# Side-chain substitutions in a minibinder against UPF0102 protein Gbem_3424

A tyrosine at the very end of the chain is the landmark of this site on the bacterial UPF0102 protein Gbem_3424. Near it lie several loops and a helix bearing both aliphatic side chains and lysines. The binder, a 67-residue miniprotein, meets this surface with two helices and the adjoining loops.

Target sequence: MPDKSSNSSLGGIGESIAVTFLKGQGFKIVECNFRSVCGEIDIIARDGRALVFVEVKCRKNYNYGVPQLAVTPFKQRQISKAALVWLSKKKLFDAEARFDVVAIVLREHELPVIEHIRNAFELAY

Starting binder sequence: MLKNFKKMSEEELIKKGKKFSKELVEEFKKEGLDSDEKGARKLWKLILYMAFRFSGKKNYRKKVEKL

Co-folded model of the target and the binder:
């Protein structure tokens, strides 16, 4: 966890749940919390041969119903740029890659609801 | 800014990908990444691989490799 001093932070809790979920789905976690001047990527994982850049959305259910699953066009561009930076730093210029979303709703005294949207958006430029 | 890759021709994808790679070269310099002609060419091809894959076009790997 990048911020152990605030384990109750919504972002950190969501990322931890998403990592555990993805591992349970057979993904191999490559890196978490990649940051660049172009943007950030919450989770980078492998699904077989594919590199998967994952955006985690985590909300509590106490205020509203269904969380916003869509990634804004601005955020899509930031994630896309960060992914290209990461691939270039790793010299993975022929990589099979995609962008996924893991949406999490935390519920009081209940298990979280997790929705995994594969290929949530295309490379955005 | 958003593109509908499925409606774009191969020529359009190649052209727009090159423009995008040139725009990103300056940001790559700030990250300490290769930004010379070879580095920019690799970035262009990476962008094309992803764009062609999202577009659903087939048999693009050899075409991209030869660019």
């Amino acid at each position: 966890m990048p911020d152990k001093s605030s384990n109750s932070s919504l972002g950190g809790i969501g990322e931890s749940i998403a990592v555990t979920f993805l591992k349970g789905q057979g993904f191999k976690i490559v890196e978490c919390n990649f940051r660049s001047v172009c943007g950030e990527i919450d989770i980078i994982a492998r699904d077989g041969r594919a590199l998967v850049f994952v955006e985690v959305k985590c909300r509590k259910n106490y205020n509203y119903g269904v969380p916003q699953l869509a990634v804004t066009p601005f955020k899509q561009r930031q994630i896309s740029k960060a992914a290209l930076v990461w691939l270039s730093k790793k010299k993975l210029f022929d990589a099979e890659a995609r962008f996924d979303v893991v949406a999490i709703v935390l519920r009081e005294h209940e298990l979280p609801v997790i929705e995994h949207i594969r290929n949530a958006f295309e490379l955005a430029y | 800014m958003l593109k509908n890759f499925k409606k774009m021709s191969e020529e359009e994808l190649i052209k727009k990908g090159k423009k995008f790679s040139k725009e990103l070269v300056e940001e790559f310099k700030k990250e300490g990444l290769d930004s010379d002609e070879k580095g920019a060419r690799k970035l262009w091809k990476l962008i094309l691989y992803m764009a062609f894959r999202f577009s659903g076009k087939k048999n693009y790997r050899k075409k991209v490799e030869k660019l």

All structures and outcomes described here are computed predictions, and none comes from an experiment. Each variant makes one substitution in the binder and is compared with the parent, meaning the best design up to that point.

## I47V

I47V is predicted to leave binding about the same, so the parent stays. In binder helix 2, I47 rests against target L84, L123 and Y125, whereas valine, one carbon shorter, reaches only L84. The other contacts appear dispensable as long as a branched hydrophobic side chain still covers that leucine.

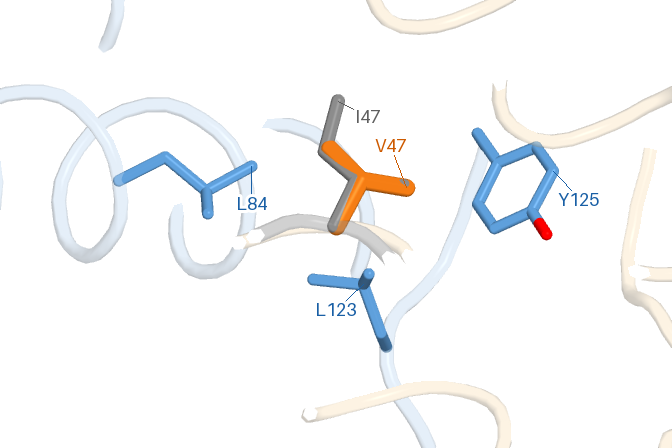
I47V, with the old side chain in gray, the new one in orange, and target L84, L123 and Y125 in blue. Each close-up shows one of several predicted models, with close polar atoms joined by dashes; a bond that most other predictions lack is treated as absent in the text.

## E31D

Predicted binding hardly changes with E31D, and the substitution is not kept. E31, in helix 1, lies against target S36, V37 and V85, hydrogen bonds to the V37 backbone and forms a salt bridge with K89. Aspartate preserves the packing and the V37 bond, while a backbone hydrogen bond to K89 replaces the salt bridge. Either acid seems able to serve this loop.

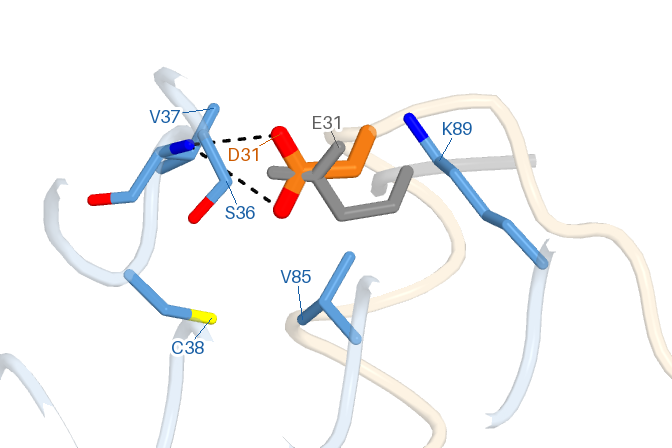
E31D beside target S36, V37, V85 and K89.

## L46Y

L46Y is predicted to diminish binding, so leucine remains. From helix 2, L46 nestles among target L84, L87 and F93. The variant cannot be placed reliably on the target, leaving its contacts unknown, but a larger ring with a polar tip may be a poor match for this hydrophobic patch.

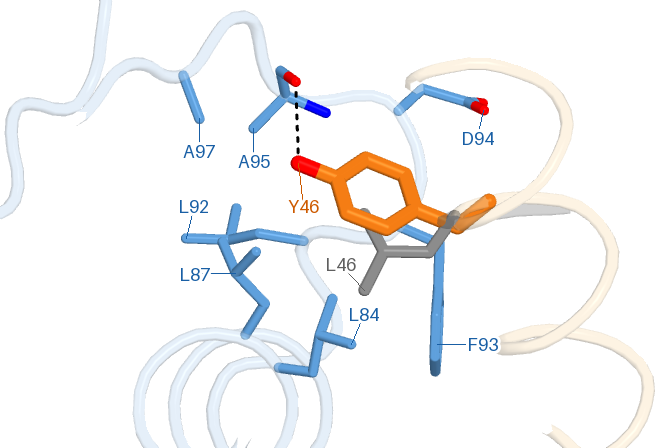
L46Y with target L84, L87, F93 and neighboring loop residues.

## L43M

The model predicts that L43M diminishes binding, and the parent is retained. L43 in helix 2 contacts target L84, while the methionine variant yields no dependable binding geometry. Both side chains are hydrophobic, which suggests that the compact, branched shape of leucine matters here.

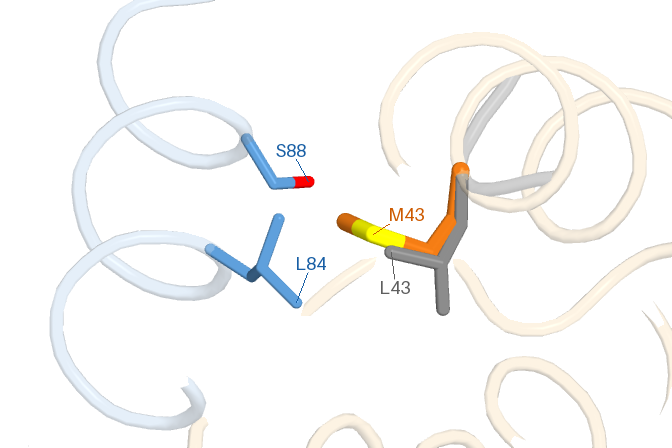
L43M near target L84 and S88.

## K16D

K16D is predicted to boost binding greatly, and this variant becomes the parent. K16 in helix 1 lies against target Y125, which aspartate only grazes. Elsewhere, binder L2 gains a contact with target A124.

These small shifts do not explain so large a gain. One possibility is that exchanging a positive charge for a negative one helps a lysine-rich binder approach a site with basic residues of its own.

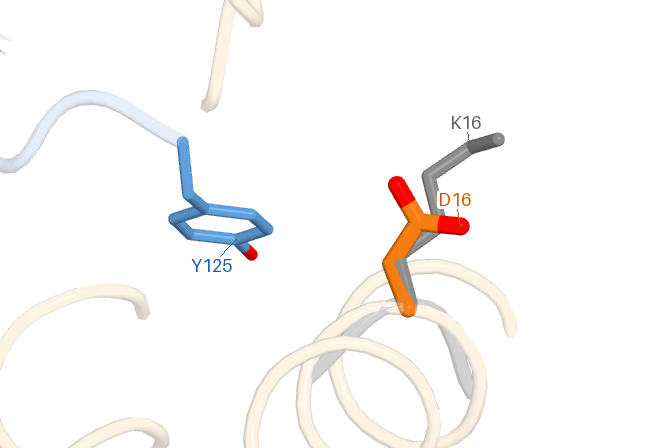
K16D next to target Y125.

## E31L

With E31L, binding is predicted to diminish sharply, so glutamate stays. Leucine has no carboxylate to accept a hydrogen bond from the target V37 backbone or to pair with K89, and no trustworthy complex emerges. Given that aspartate is tolerated, the acidic group probably matters more than side-chain length.

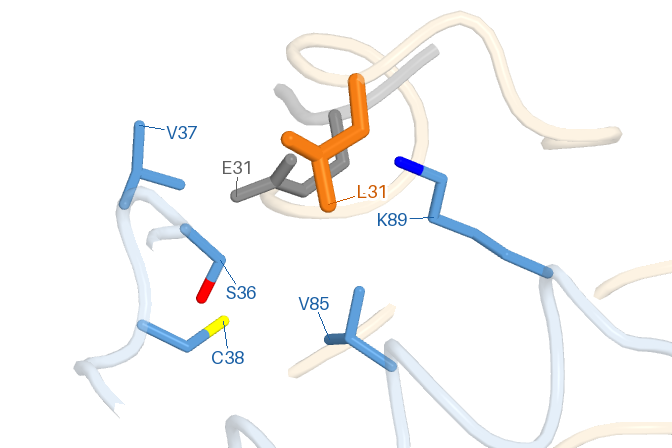
E31L with target S36, V37, V85 and K89.

## F28Y

F28Y is predicted to diminish binding and is set aside. In the parent, this helix 1 ring sits on target L84, V85 and S88. Tyrosine instead contacts V37, C38 and V85 and hydrogen bonds to the C38 backbone. Binder D34 gains a salt bridge with target K91, but binder E31, L33 and Y49 lose their respective contacts with V85, K89 and D94. The new polar interactions apparently fail to repay the disturbed packing.

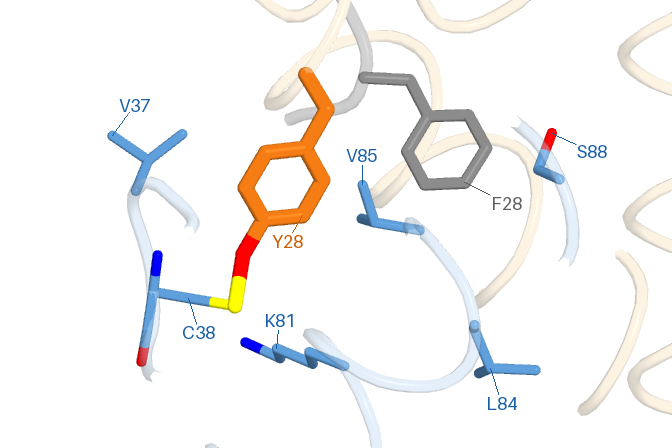
F28Y among target V37, C38, L84, V85 and S88.

## L24D

L24D is predicted to diminish binding severely, leaving the parent in place. L24 in helix 1 touches target K81 and L84, and the variant has no reliable placement. An acid near a lysine may look attractive, but leucine probably covers the hydrocarbon stem of K81 along with L84. Burying a charge there would be costly.

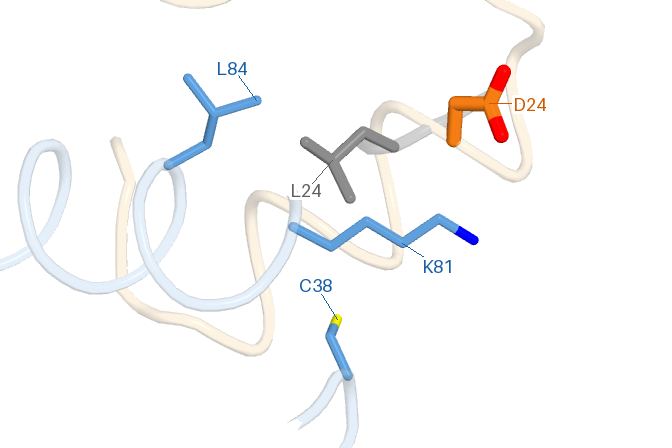
L24D laid onto the parent's pose, with target C38, K81 and L84.

## K42F

For K42F, the prediction is greatly diminished binding, and lysine is kept. K42 in helix 2 leans on target F93. Phenylalanine could in principle stack with that ring, yet the model finds no convincing arrangement for the variant. A flexible chain that can touch F93 while leaving its charge in water may suit this position better.

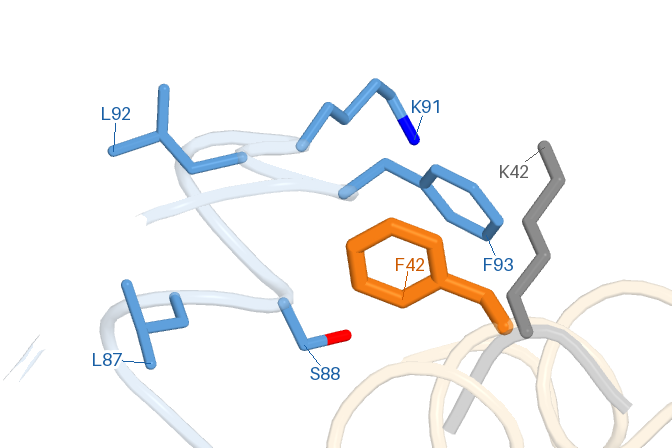
K42F near target L87, S88, K91, L92 and F93.

## F28W

F28W is predicted to diminish binding strongly and is dropped. Phenylalanine fits against target L84, V85 and S88, whereas the position of the tryptophan variant is uncertain. Taken with F28Y, this suggests little tolerance for a ring that is larger or carries a polar group.

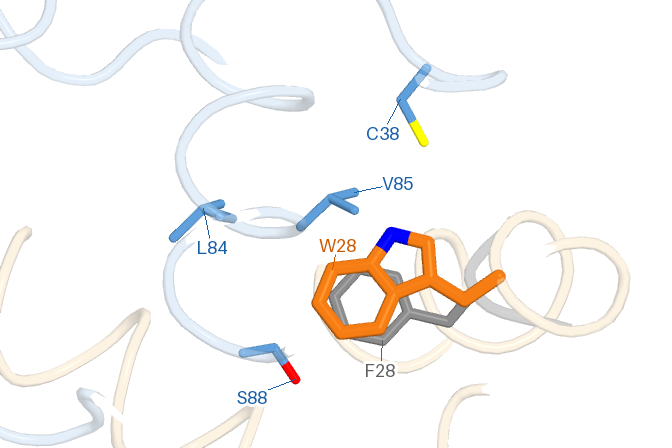
F28W with target C38, L84, V85 and S88.

## Y49F

Y49F makes no appreciable difference to predicted binding, and the parent keeps its tyrosine. Y49 in helix 2 contacts target D94, while phenylalanine merely brushes F93 and D94. Neither the hydroxyl nor the closer contact seems to contribute much.

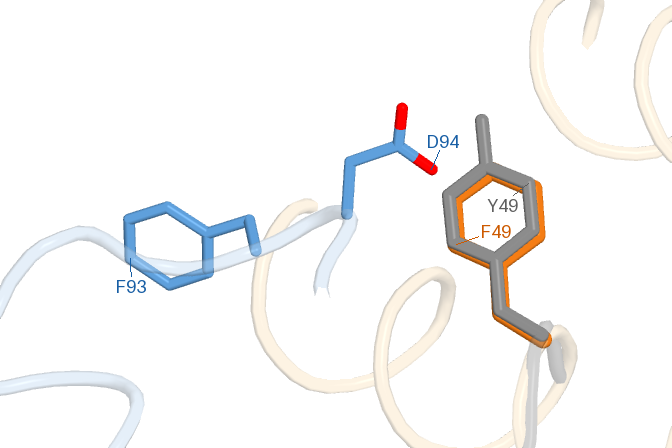
Y49F beside target F93 and D94.

## E27Q

E27Q is predicted to diminish binding by a wide margin, so it is not carried forward. E27 in helix 1 touches target C38 and forms a salt bridge with K81. Glutamine keeps the C38 contact but loses the bridge, and binder L33 also parts from target V85. Because the two side chains are nearly the same size, the missing charge is the likeliest cause.

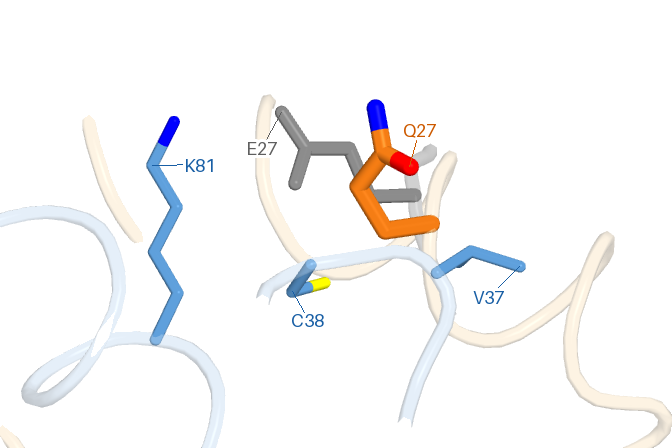
E27Q with target V37, C38 and K81.

## L24V

Binding is predicted to diminish steeply with L24V, and leucine stays. No well-defined complex shows what becomes of the contacts with target K81 and L84. Valine is hydrophobic, but like aspartate it is shorter than leucine and less favorable in a helix. Lost reach or a less stable helix could therefore account for both results at this position.

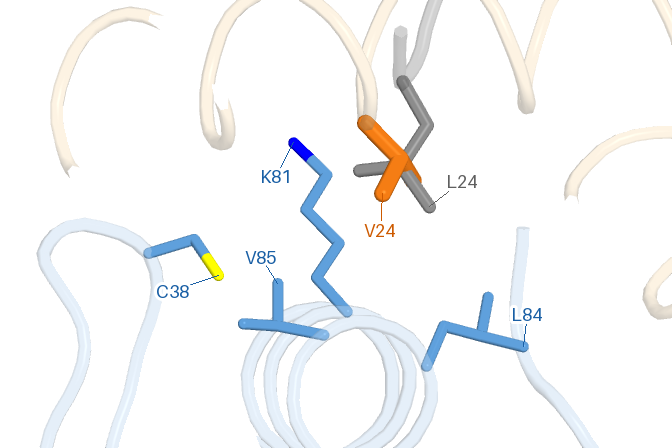
L24V near target C38, K81, L84 and V85.

## F54A

F54A is predicted to boost binding, and it joins K16D in the parent. F54 in helix 2 contacts target F99, E122 and L123. Alanine retains only E122, while binder L2 gains a contact with target R77. The local contacts alone do not explain the improvement, though removing a bulky ring may let the rest of the binder settle more comfortably.

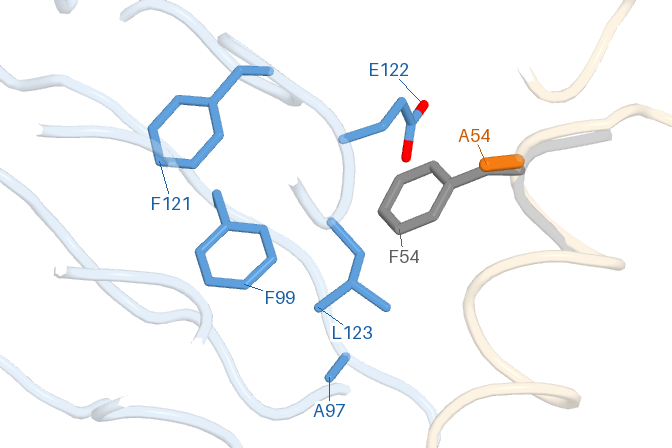
F54A with target F99, E122 and L123.

## S35L

A large boost in binding is predicted for S35L, making K16D/S35L/F54A the parent. S35, in the loop between binder helices 1 and 2, has no persistent target contact, and leucine only skims target F93.

More happens at a distance. Binder L2 gains a contact with target Y125, binder K3 forms a backbone-to-backbone hydrogen bond with that tyrosine, and the salt bridge from binder E27 to target K81 is re-established. Meanwhile, binder F5, E27 and L33 lose their respective contacts with L123, C38 and V85. Leucine may act indirectly, shaping the loop and adjusting how the binder sits.

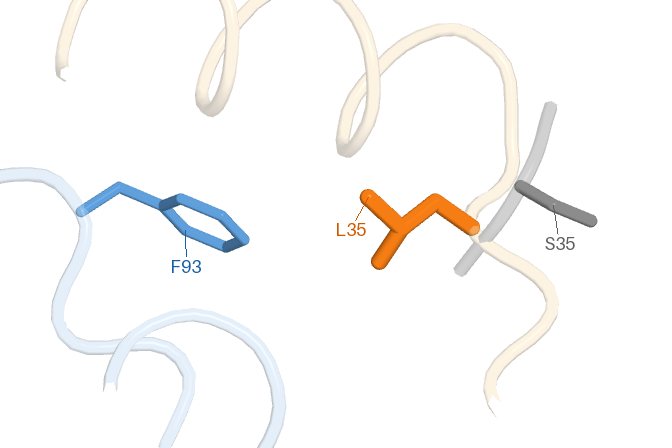
S35L near target F93, with the previous binder laid onto the new pose.

## L33A

L33A is predicted to diminish binding and is not adopted. From the same binder loop, L33 reaches target S88 and K89, but alanine makes no lasting contact. Binder F28 also loses target L84, although binder E27 regains C38. Leucine probably both covers this end of the target helix and supports the neighboring packing.

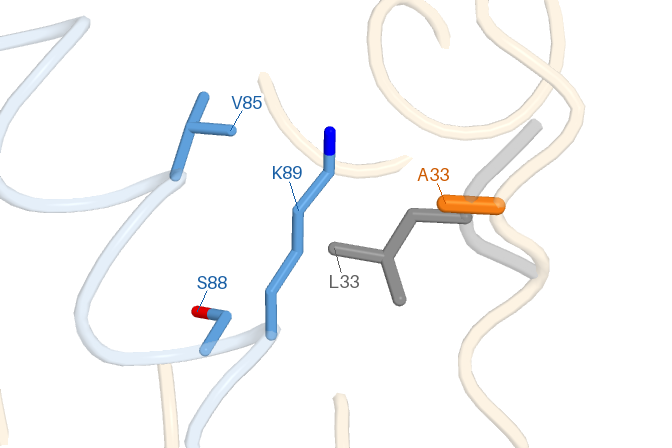
L33A beside target V85, S88 and K89.

## L46M

L46M leaves predicted binding essentially level, so the parent is unchanged. Methionine touches target L84, L87 and F93 just as leucine does. This patch appears to accept a flexible nonpolar chain of similar volume, in contrast to the same exchange at binder position 43.

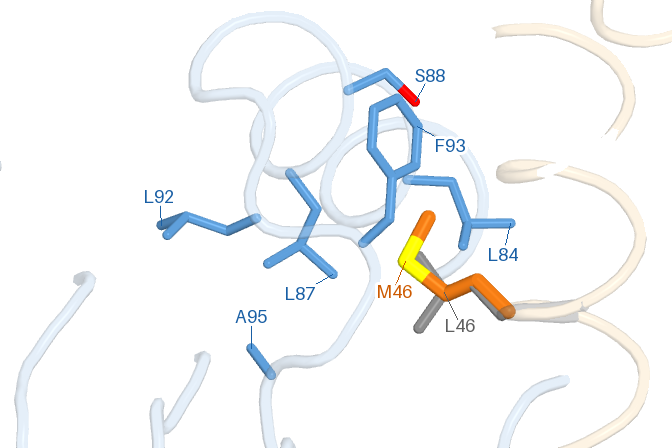
L46M among target L84, L87 and F93.

## F5I

The model predicts that F5I greatly diminishes binding, and phenylalanine is retained. F5, in the binder's N-terminal loop, rests on target Y125, while isoleucine finds no stable partner. Binder L2 loses its Y125 contact, K3 loses its backbone hydrogen bond to Y125, and the salt bridge between binder R53 and target E122 disappears. The aromatic ring plausibly organizes the binder's whole hold on the target's tail.

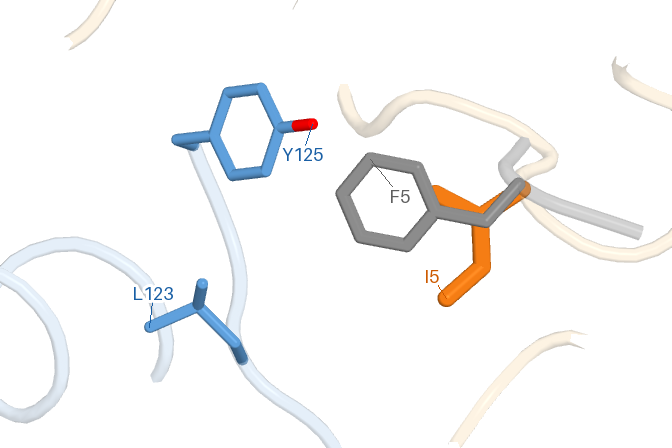
F5I with target L123 and Y125.

## L46Y on K16D/S35L/F54A

On this parent, L46Y is again predicted to diminish binding and is not kept. This time the tyrosine can be placed: it keeps leucine's contacts with target L84, L87 and F93, adds D94 and A95, and hydrogen bonds to the A95 backbone. The added contacts do not explain the decline. Since methionine is tolerated, crowding or the cost of taking a hydroxyl out of water may outweigh them.

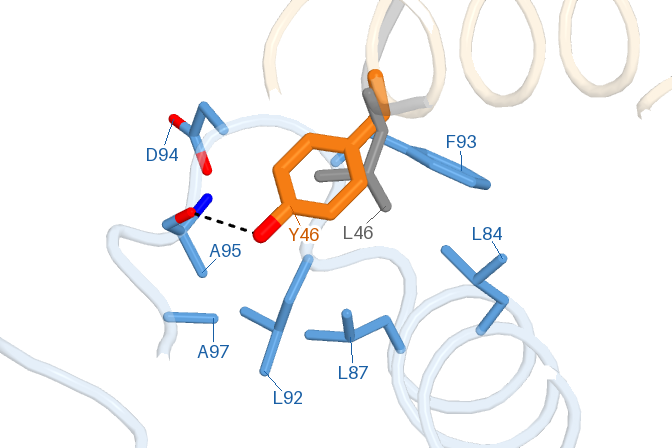
L46Y with target L84, L87, F93, D94 and A95.

## The K16D/S35L/F54A design

The best design overall carries K16D/S35L/F54A. It is predicted to bind far better than the starting sequence, and its interface is modelled with confidence.

Final binder sequence: MLKNFKKMSEEELIKDGKKFSKELVEEFKKEGLDLDEKGARKLWKLILYMAFRASGKKNYRKKVEKL

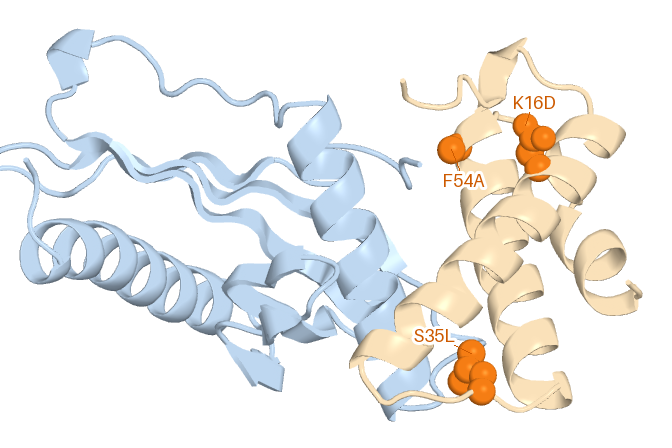
The whole final complex, with the target in pale blue, the binder in pale orange and the K16D/S35L/F54A side chains as orange spheres.

## What this target wants from a binder

The predictions favor a closely fitted hydrophobic center around target L84, supplied by binder F20, L24, F28, L43, L46 and I47. Among the residues compared, leucine is preferred at 24 and 43 and phenylalanine at 28. Position 46 accepts leucine or methionine, and 47 accepts isoleucine or valine. Leucine at 33 extends this coverage to target S88 and K89.

Beside that center, the models favor two acids: glutamate at binder position 27 to pair with target K81, and glutamate or aspartate at 31 to engage the V37 backbone. At the target's tail, they favor binder F5 against Y125, accompanied by L2 and the K3 backbone. Aspartate at 16, leucine at 35 and alanine at 54 are also preferred, although each makes little direct contact and the reasons remain uncertain.

The predictions argue against neutralizing either acid at 27 or 31, shortening the leucines at 24 or 33, or removing the ring at 5. They also disfavor tyrosine or tryptophan at 28, phenylalanine at 42, methionine at 43 and tyrosine at 46. In the hydrophobic center, a nonpolar side chain of suitable shape is expected to serve better than a larger one offering an extra hydrogen bond.